User: The target is a hemerythrin domain-containing protein from Actinomycetes.

Target sequence: MGEALRLVHDAFRRELALIRKEAAQAGPRLGAQLRVNCLTLCGGLHYHHTQEDGGMFPALAGRHPELAPVMDRLGREHERMAVLLGELQDTLSAAHPDADAVRAEVERLTGLLEEHLTYEEEQLIPFLDAPGT

Starting minibinder: QKSKSGGDDDDVDEYIYIIIITDLLQFLKLKEIAKLVLKKADDDDDDDDEIISIARAAKRAIA

All structures and outcomes here are computed, with each verdict resting on a model's assessment of the interface and not on an experiment.

What do the binder changes S3->N and I62->L do?

Model: S3 has no stable partner, and I62 only grazes target G43. The mutant is level with the start by the score, so the start remains the incumbent. N3 stays free and L62 merely brushes target G43 and Y47, probably too lightly to matter. Binder D23 also loses contact with target V8.

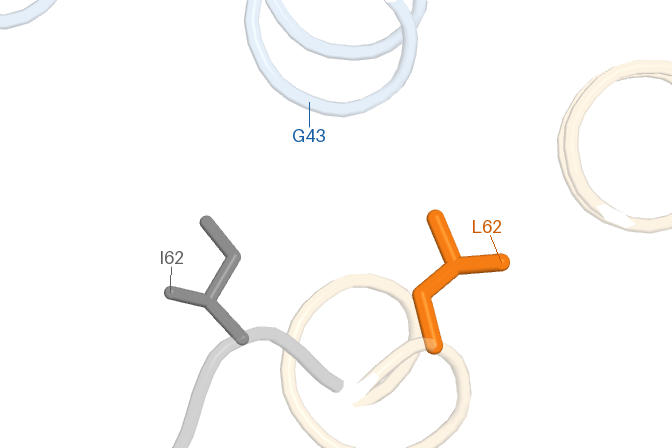
I62->L near target G43, with the old side chain gray, the new one orange and target residues blue. Dashes in these pictures mark polar contacts in a single prediction; the text counts only contacts that most of the models share.

User: What about I16->Q with D23->L?

Model: I16 sits against target M1, M56, A59 and L60, while D23 touches target V8, Y47 and H48, hydrogen-bonding to the histidine. The result is a large predicted loss, and the incumbent stays. No reliable pose emerges. Glutamine brings polarity to a greasy patch and leucine cannot make the hydrogen bond, so either could be responsible.

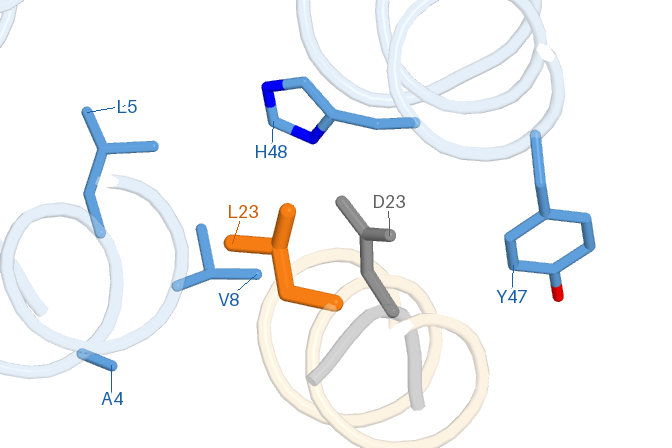
D23->L among target V8, Y47 and H48.

User: And K31->H with I51->E?

Model: K31 skims target E15 and T40, and I51 rests on target A32. This mutant is a poorer predicted binder and is dropped. Its placement is uncertain, though a charge replacing the nonpolar contact with A32 may be costly.

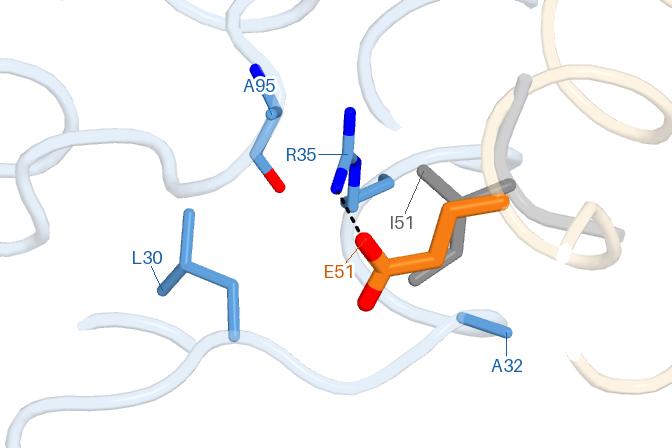
I51->E beside target L30, A32 and R35.

User: How does F27->M with L30->R fare?

Model: F27 nestles among target A11, F12, E15, T40, L41 and G44, and binder L30 covers target G43. The calculation disfavors the pair, leaving the incumbent in place. The model cannot settle on a pose. Methionine may fill the ring's pocket less well, or arginine may suit the flat glycine surface poorly.

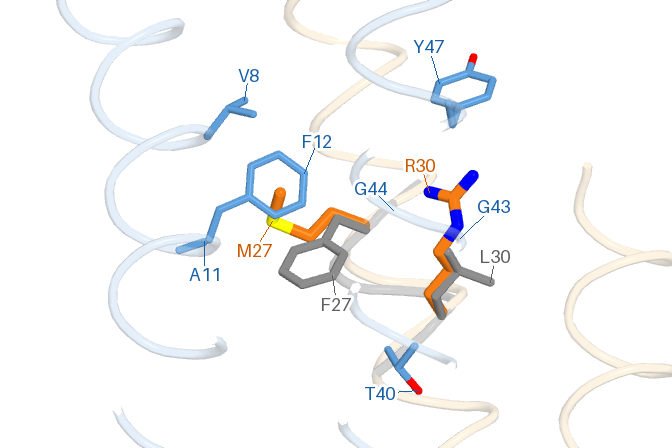
F27->M and L30->R with target A11, F12, T40, G43 and G44.

User: What happens with Q26->Y and K31->L?

Model: Q26 lies against target Y47, and K31 just reaches target E15 and T40. This is a predicted gain, and both changes enter the incumbent. Y26 keeps the Y47 contact and L31 settles against E15, while binder D23 loses target V8. Aromatic pairing or leucine's closer nonpolar contact could explain it, but neither is isolated.

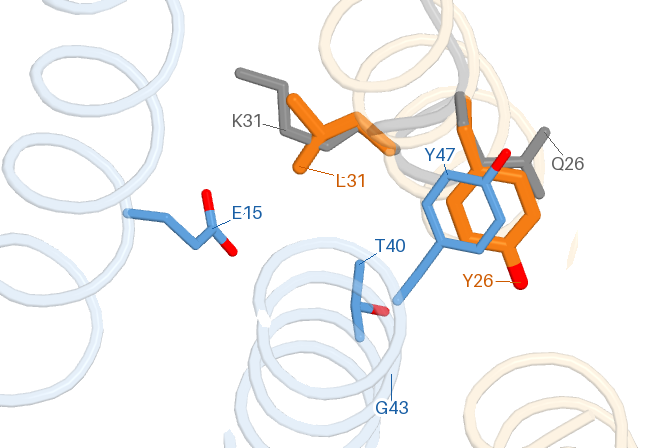
Q26->Y and K31->L with target E15, T40 and Y47.

User: What of Y15->R, L38->M and D47->E?

Model: Y15 covers target G55 and A59, L38 meets target A32, Q33 and V36, and D47 grazes target R29. The mutant is inferior by the score and is set aside. M38 keeps the same partners, and E47 gains target A32 and a salt bridge to target R35, but R15 only brushes A59. The added salt bridge apparently cannot offset a cost elsewhere in the trio.

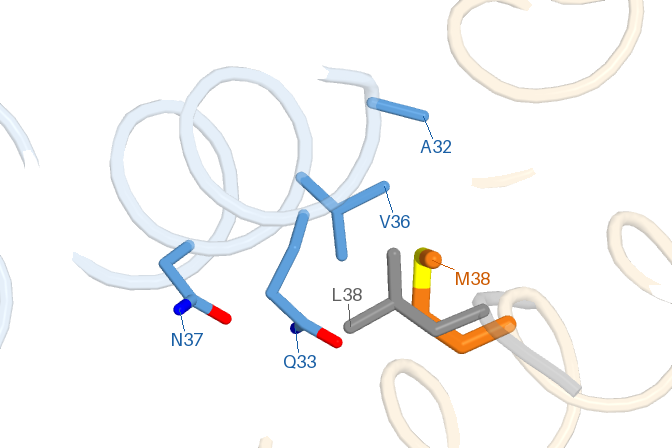
L38->M beside target A32, Q33 and V36.

User: And D13->N with L31->F?

Model: D13 touches target M1 and forms a salt bridge with target R63, while L31 leans on target E15. The calculation strongly disfavors this mutant, so neither change is kept. With no dependable pose, the suspects are the lost charge opposite R63 and crowding by the new ring.

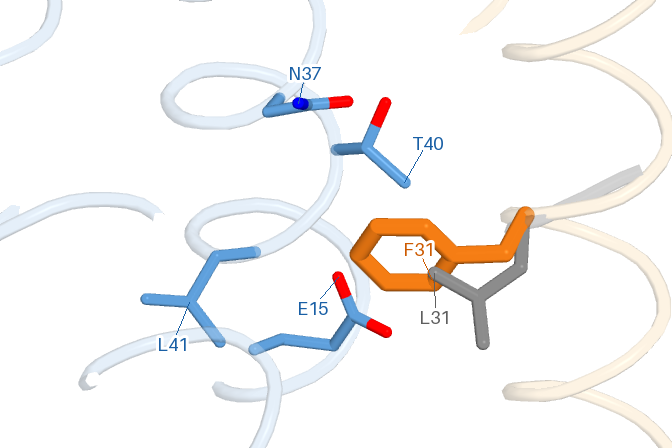
L31->F near target E15, N37, T40 and L41.

User: How about Q1->L, I19->L and D23->L?

Model: Q1 skims target R63, I19 contacts target Q51, G55 and M56, and D23 hydrogen-bonds to target H48. This is a far poorer predicted binder, and the incumbent holds. Its pose is unresolved. Both mutants containing D23->L fare badly, suggesting that H48 needs a polar partner, although other changes accompany it each time.

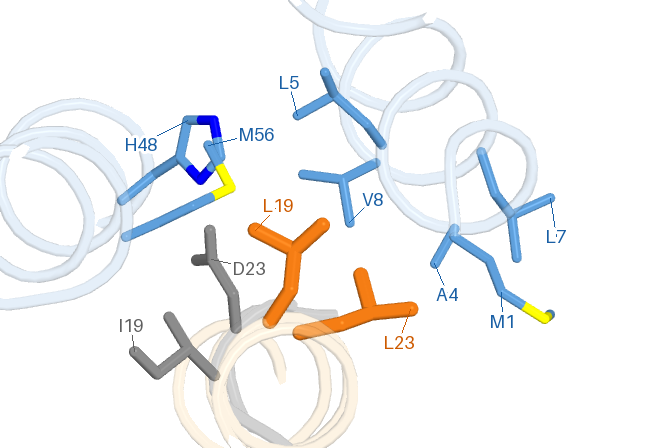
I19->L and D23->L with target V8, H48 and M56.

User: What do D9->E and L38->I do?

Model: D9 pairs with the charge of target R63, and L38 rests on target A32, Q33 and V36. The prediction is essentially unchanged, so the incumbent stays. E9 preserves the salt bridge, I38 keeps Q33 and V36, and binder L30 slips off target G43. These conservative changes seem to retain enough of the chemistry.

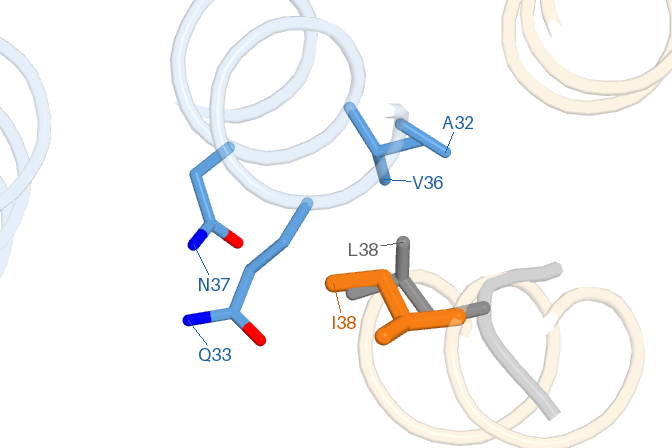
L38->I beside target A32, Q33 and V36.

User: And E50->D with A61->I?

Model: E50 touches target A32, while A61 has no lasting contact. The calculation is indifferent, and neither is adopted. Neither new residue engages the target, suggesting that the E50 contact contributes little.

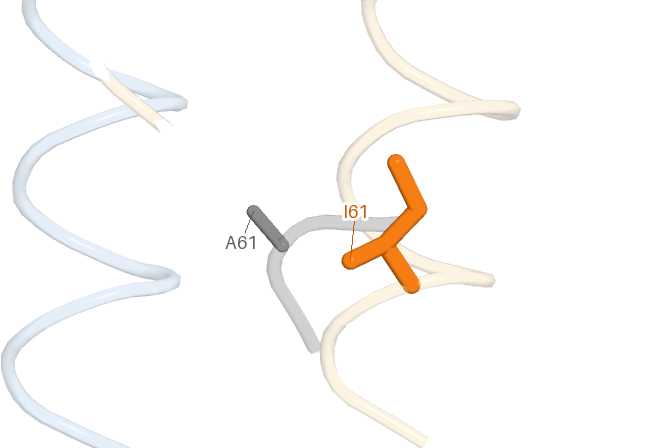
A61->I, with no target residue close enough to draw.

User: What about Q1->E, I16->V and Y26->I?

Model: Q1 grazes target R63, I16 sits on target M1, M56, A59 and L60, and Y26 meets target Y47. The outcome is a predicted loss, and the mutant is discarded. E1 is free, V16 no longer reaches A59, and I26 still touches Y47. Binder I19 and L30 also lose target Q51 and G43, respectively. Smaller side chains plausibly loosen the fit along the first helix.

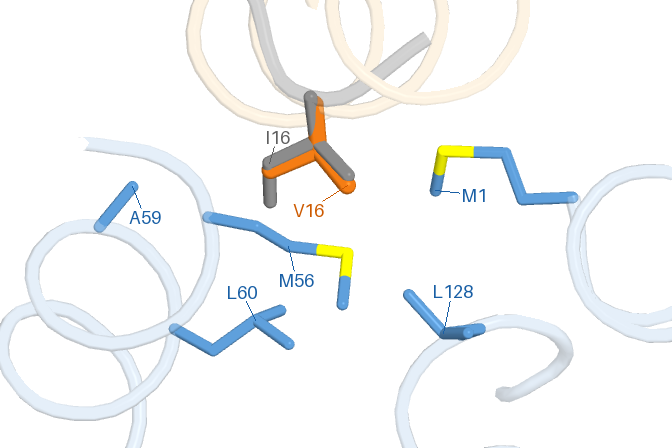
I16->V among target M1, M56, A59 and L60.

User: How do L38->Y and A61->L fare?

Model: L38 contacts target A32, Q33 and V36, and A61 has no steady partner. The mutant is inferior by the score, so the incumbent stands. Y38 hydrogen-bonds to Q33 but gives up A32 and V36, while L61 stays free. Binder F27 loses target T40, and binder L30 loses target G43. The tyrosine is probably too bulky here.

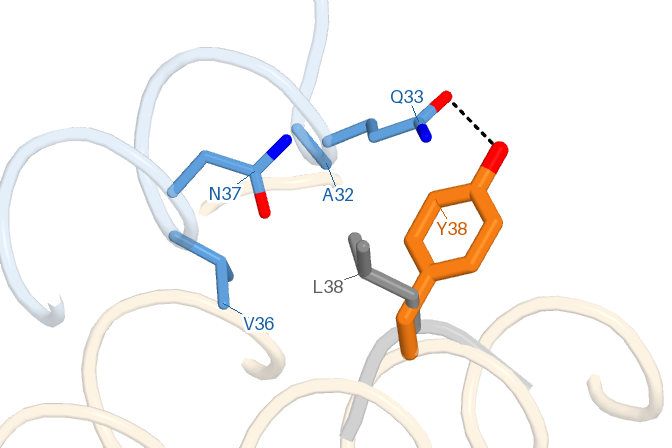
L38->Y beside target A32, Q33 and V36.

User: And Y15->L with Y17->I?

Model: Y15 lies over target G55 and A59, and Y17 touches target M1. The mutant roughly ties with the incumbent and does not replace it. L15 only skims A59, I17 keeps M1, and binder D48 gains a salt bridge to target R35. Neither ring appears essential, though that bridge might mask a cost.

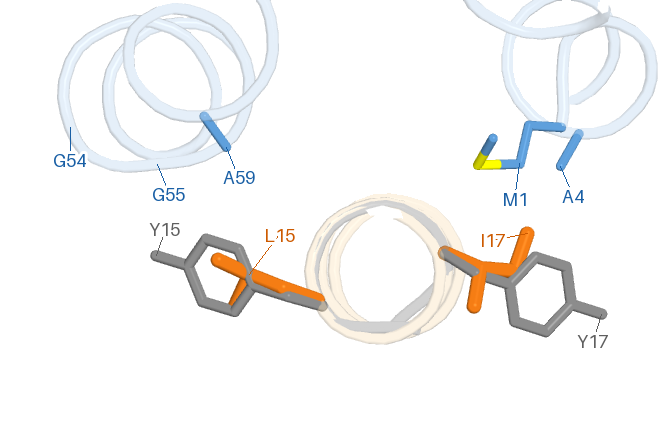
Y15->L and Y17->I with target M1, G55 and A59.

User: What comes of I19->L, D23->S and I52->V?

Model: I19 meets target Q51, G55 and M56, D23 hydrogen-bonds to target H48, and I52 has no stable contact. This is a better predicted binder and becomes the incumbent. L19 keeps G55 and M56, S23 preserves the hydrogen bond, and V52 reaches target R35 and L39. Binder Y17, T22 and L31 gain target A4, Y47 and T40, respectively. A smaller polar partner for H48 may let the helices sit closer, but the credit belongs to the set.

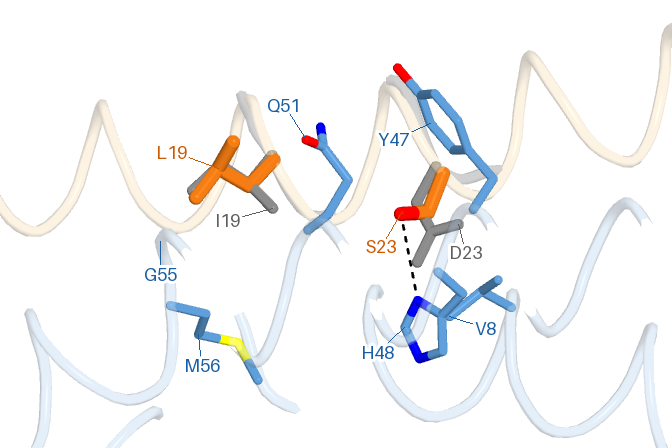
I19->L and D23->S with target H48, Q51, G55 and M56.

User: What about L19->K and K59->R?

Model: L19 rests on target G55 and M56, and K59 hydrogen-bonds to the backbone of target L39. There is no clear predicted difference, so neither is kept. K19 makes only glancing contacts, R59 keeps the bond and adds target G43, and binder S23 gains target Y47. The losses and gains may cancel.

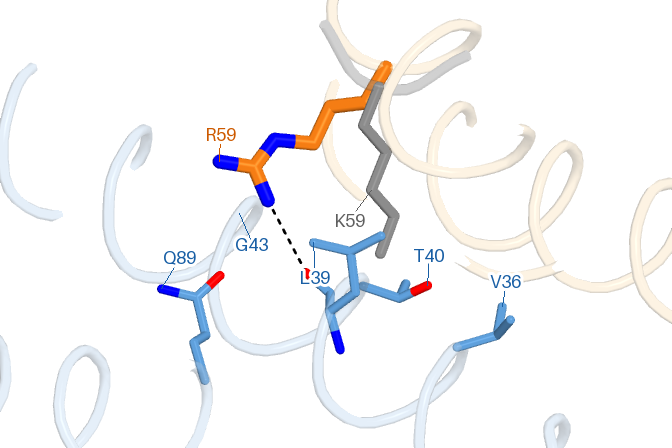
K59->R near target L39 and G43.

User: And Y17->W, S23->T and L24->F?

Model: Y17 touches target M1 and A4, S23 bonds to target H48, and L24 sits against target L7 and V8. The predicted loss is large, and the incumbent remains. The model finds no trustworthy placement. All three changes add bulk, so crowding is plausible even though threonine retains a hydroxyl.

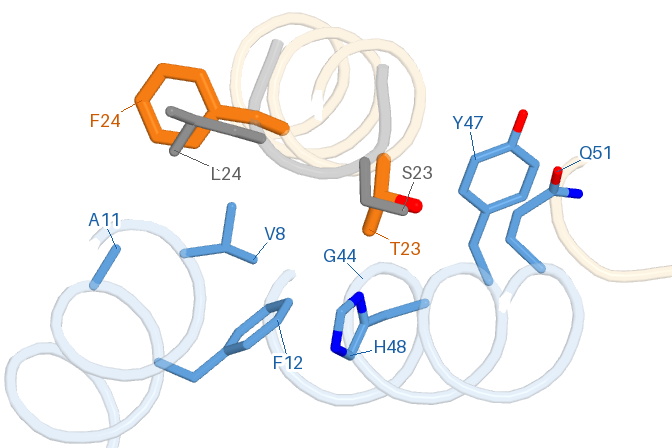
S23->T and L24->F with target V8, A11, Y47 and H48.

User: How about Y15->H with L19->M?

Model: Y15 covers target G55 and A59, and L19 contacts target G55 and M56. The mutant is comparable by the score and is not carried forward. H15 disengages while M19 keeps both partners, again suggesting that binder position 15 contributes little.

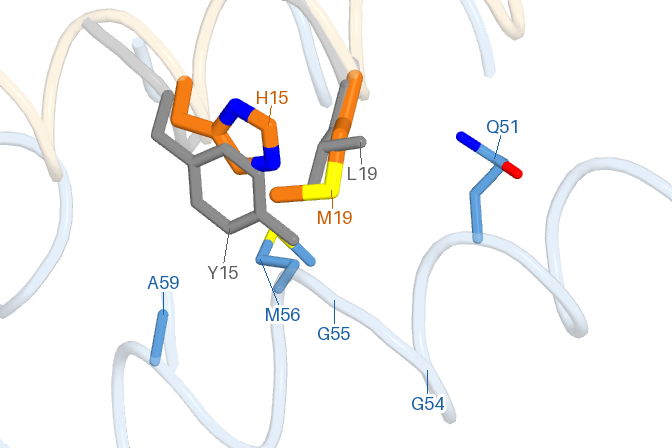
L19->M and Y15->H with target G55, M56 and A59.

User: What do L24->H and A55->Y do?

Model: L24 lies against target L7 and V8, and A55 touches target V36. The mutant is far superior by the score and becomes the incumbent. H24 keeps the same partners, while Y55 spreads across target V36, L39 and T40 and hydrogen-bonds to T40. Binder S23 also gains target Y47. Tyrosine plausibly fills unused space and anchors the second helix, though its effect is not separated from the histidine's.

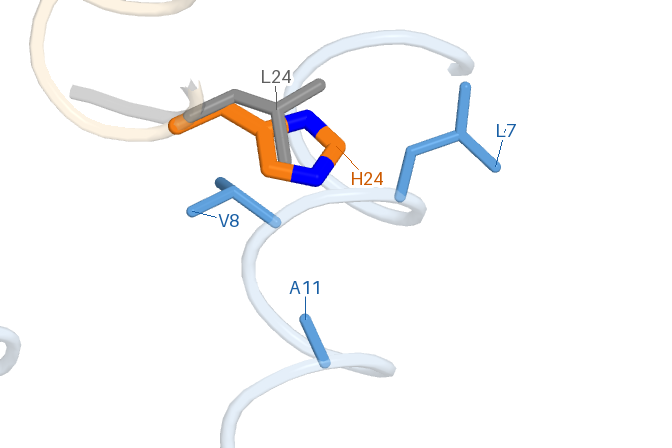
L24->H beside target L7, V8 and A11.

User: And Q1->F, S3->D and K4->T?

Model: None of these loop residues holds a contact with the target. The prediction stays about the same, as does the choice of incumbent. The replacements are equally unengaged, probably because this end of the binder lies outside the interface.

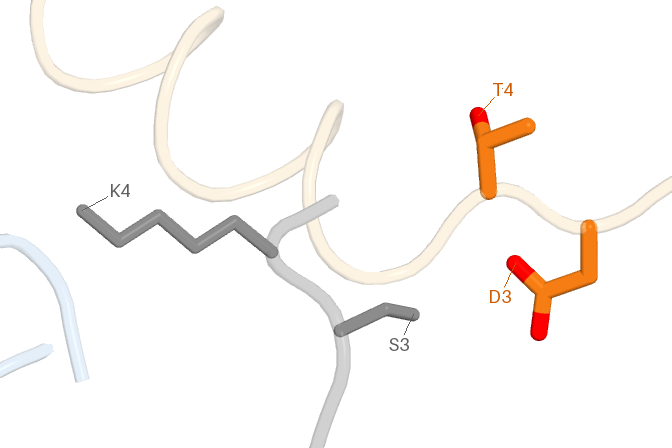
S3->D and K4->T, with no target residue close enough to draw.

User: Which design is best overall?

Model: It carries I19->L, D23->S, L24->H, Q26->Y, K31->L, I52->V and A55->Y. It is a far better predicted binder than the start, with a confidently modelled interface.

Its sequence is: QKSKSGGDDDDVDEYIYILIITSHLYFLKLLEIAKLVLKKADDDDDDDDEIVSIYRAAKRAIA

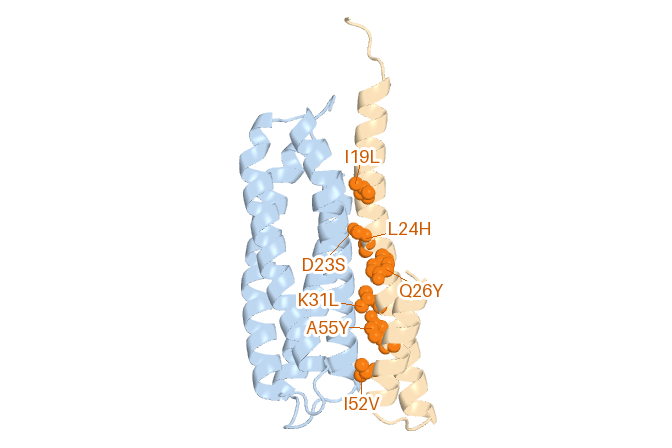
The whole final complex, with the target pale blue, the binder pale orange and side chains that differ from the start as orange spheres.

User: What does this target want from a binder?

Model: The predictions favor a largely nonpolar face on the first helix. Binder I16, L19 and I20 gather around target M56, binder F27 fills the pocket by target F12 and L41, binder Y26 meets target Y47, and binder L31 lies on target E15 and T40. Polar residues punctuate that face: binder D13 pairs with target R63, the small binder S23 hydrogen-bonds to target H48, and binder H24 sits by target L7 and V8.

Around target A32 to T40, they favor medium aliphatic side chains at binder positions 38, 51 and 52, and a tyrosine at 55 that supplies both a broad surface and a hydrogen bond.

They disfavor mutants that shrink or polarize binder position 16, put leucine at 23, remove the charge at 13 or the ring at 27, charge 51, put tyrosine at 38, or enlarge 17, 23 and 24 together. Because these changes come in groups, each individual preference is an inference. Changes near the binder's ends appear to offer little.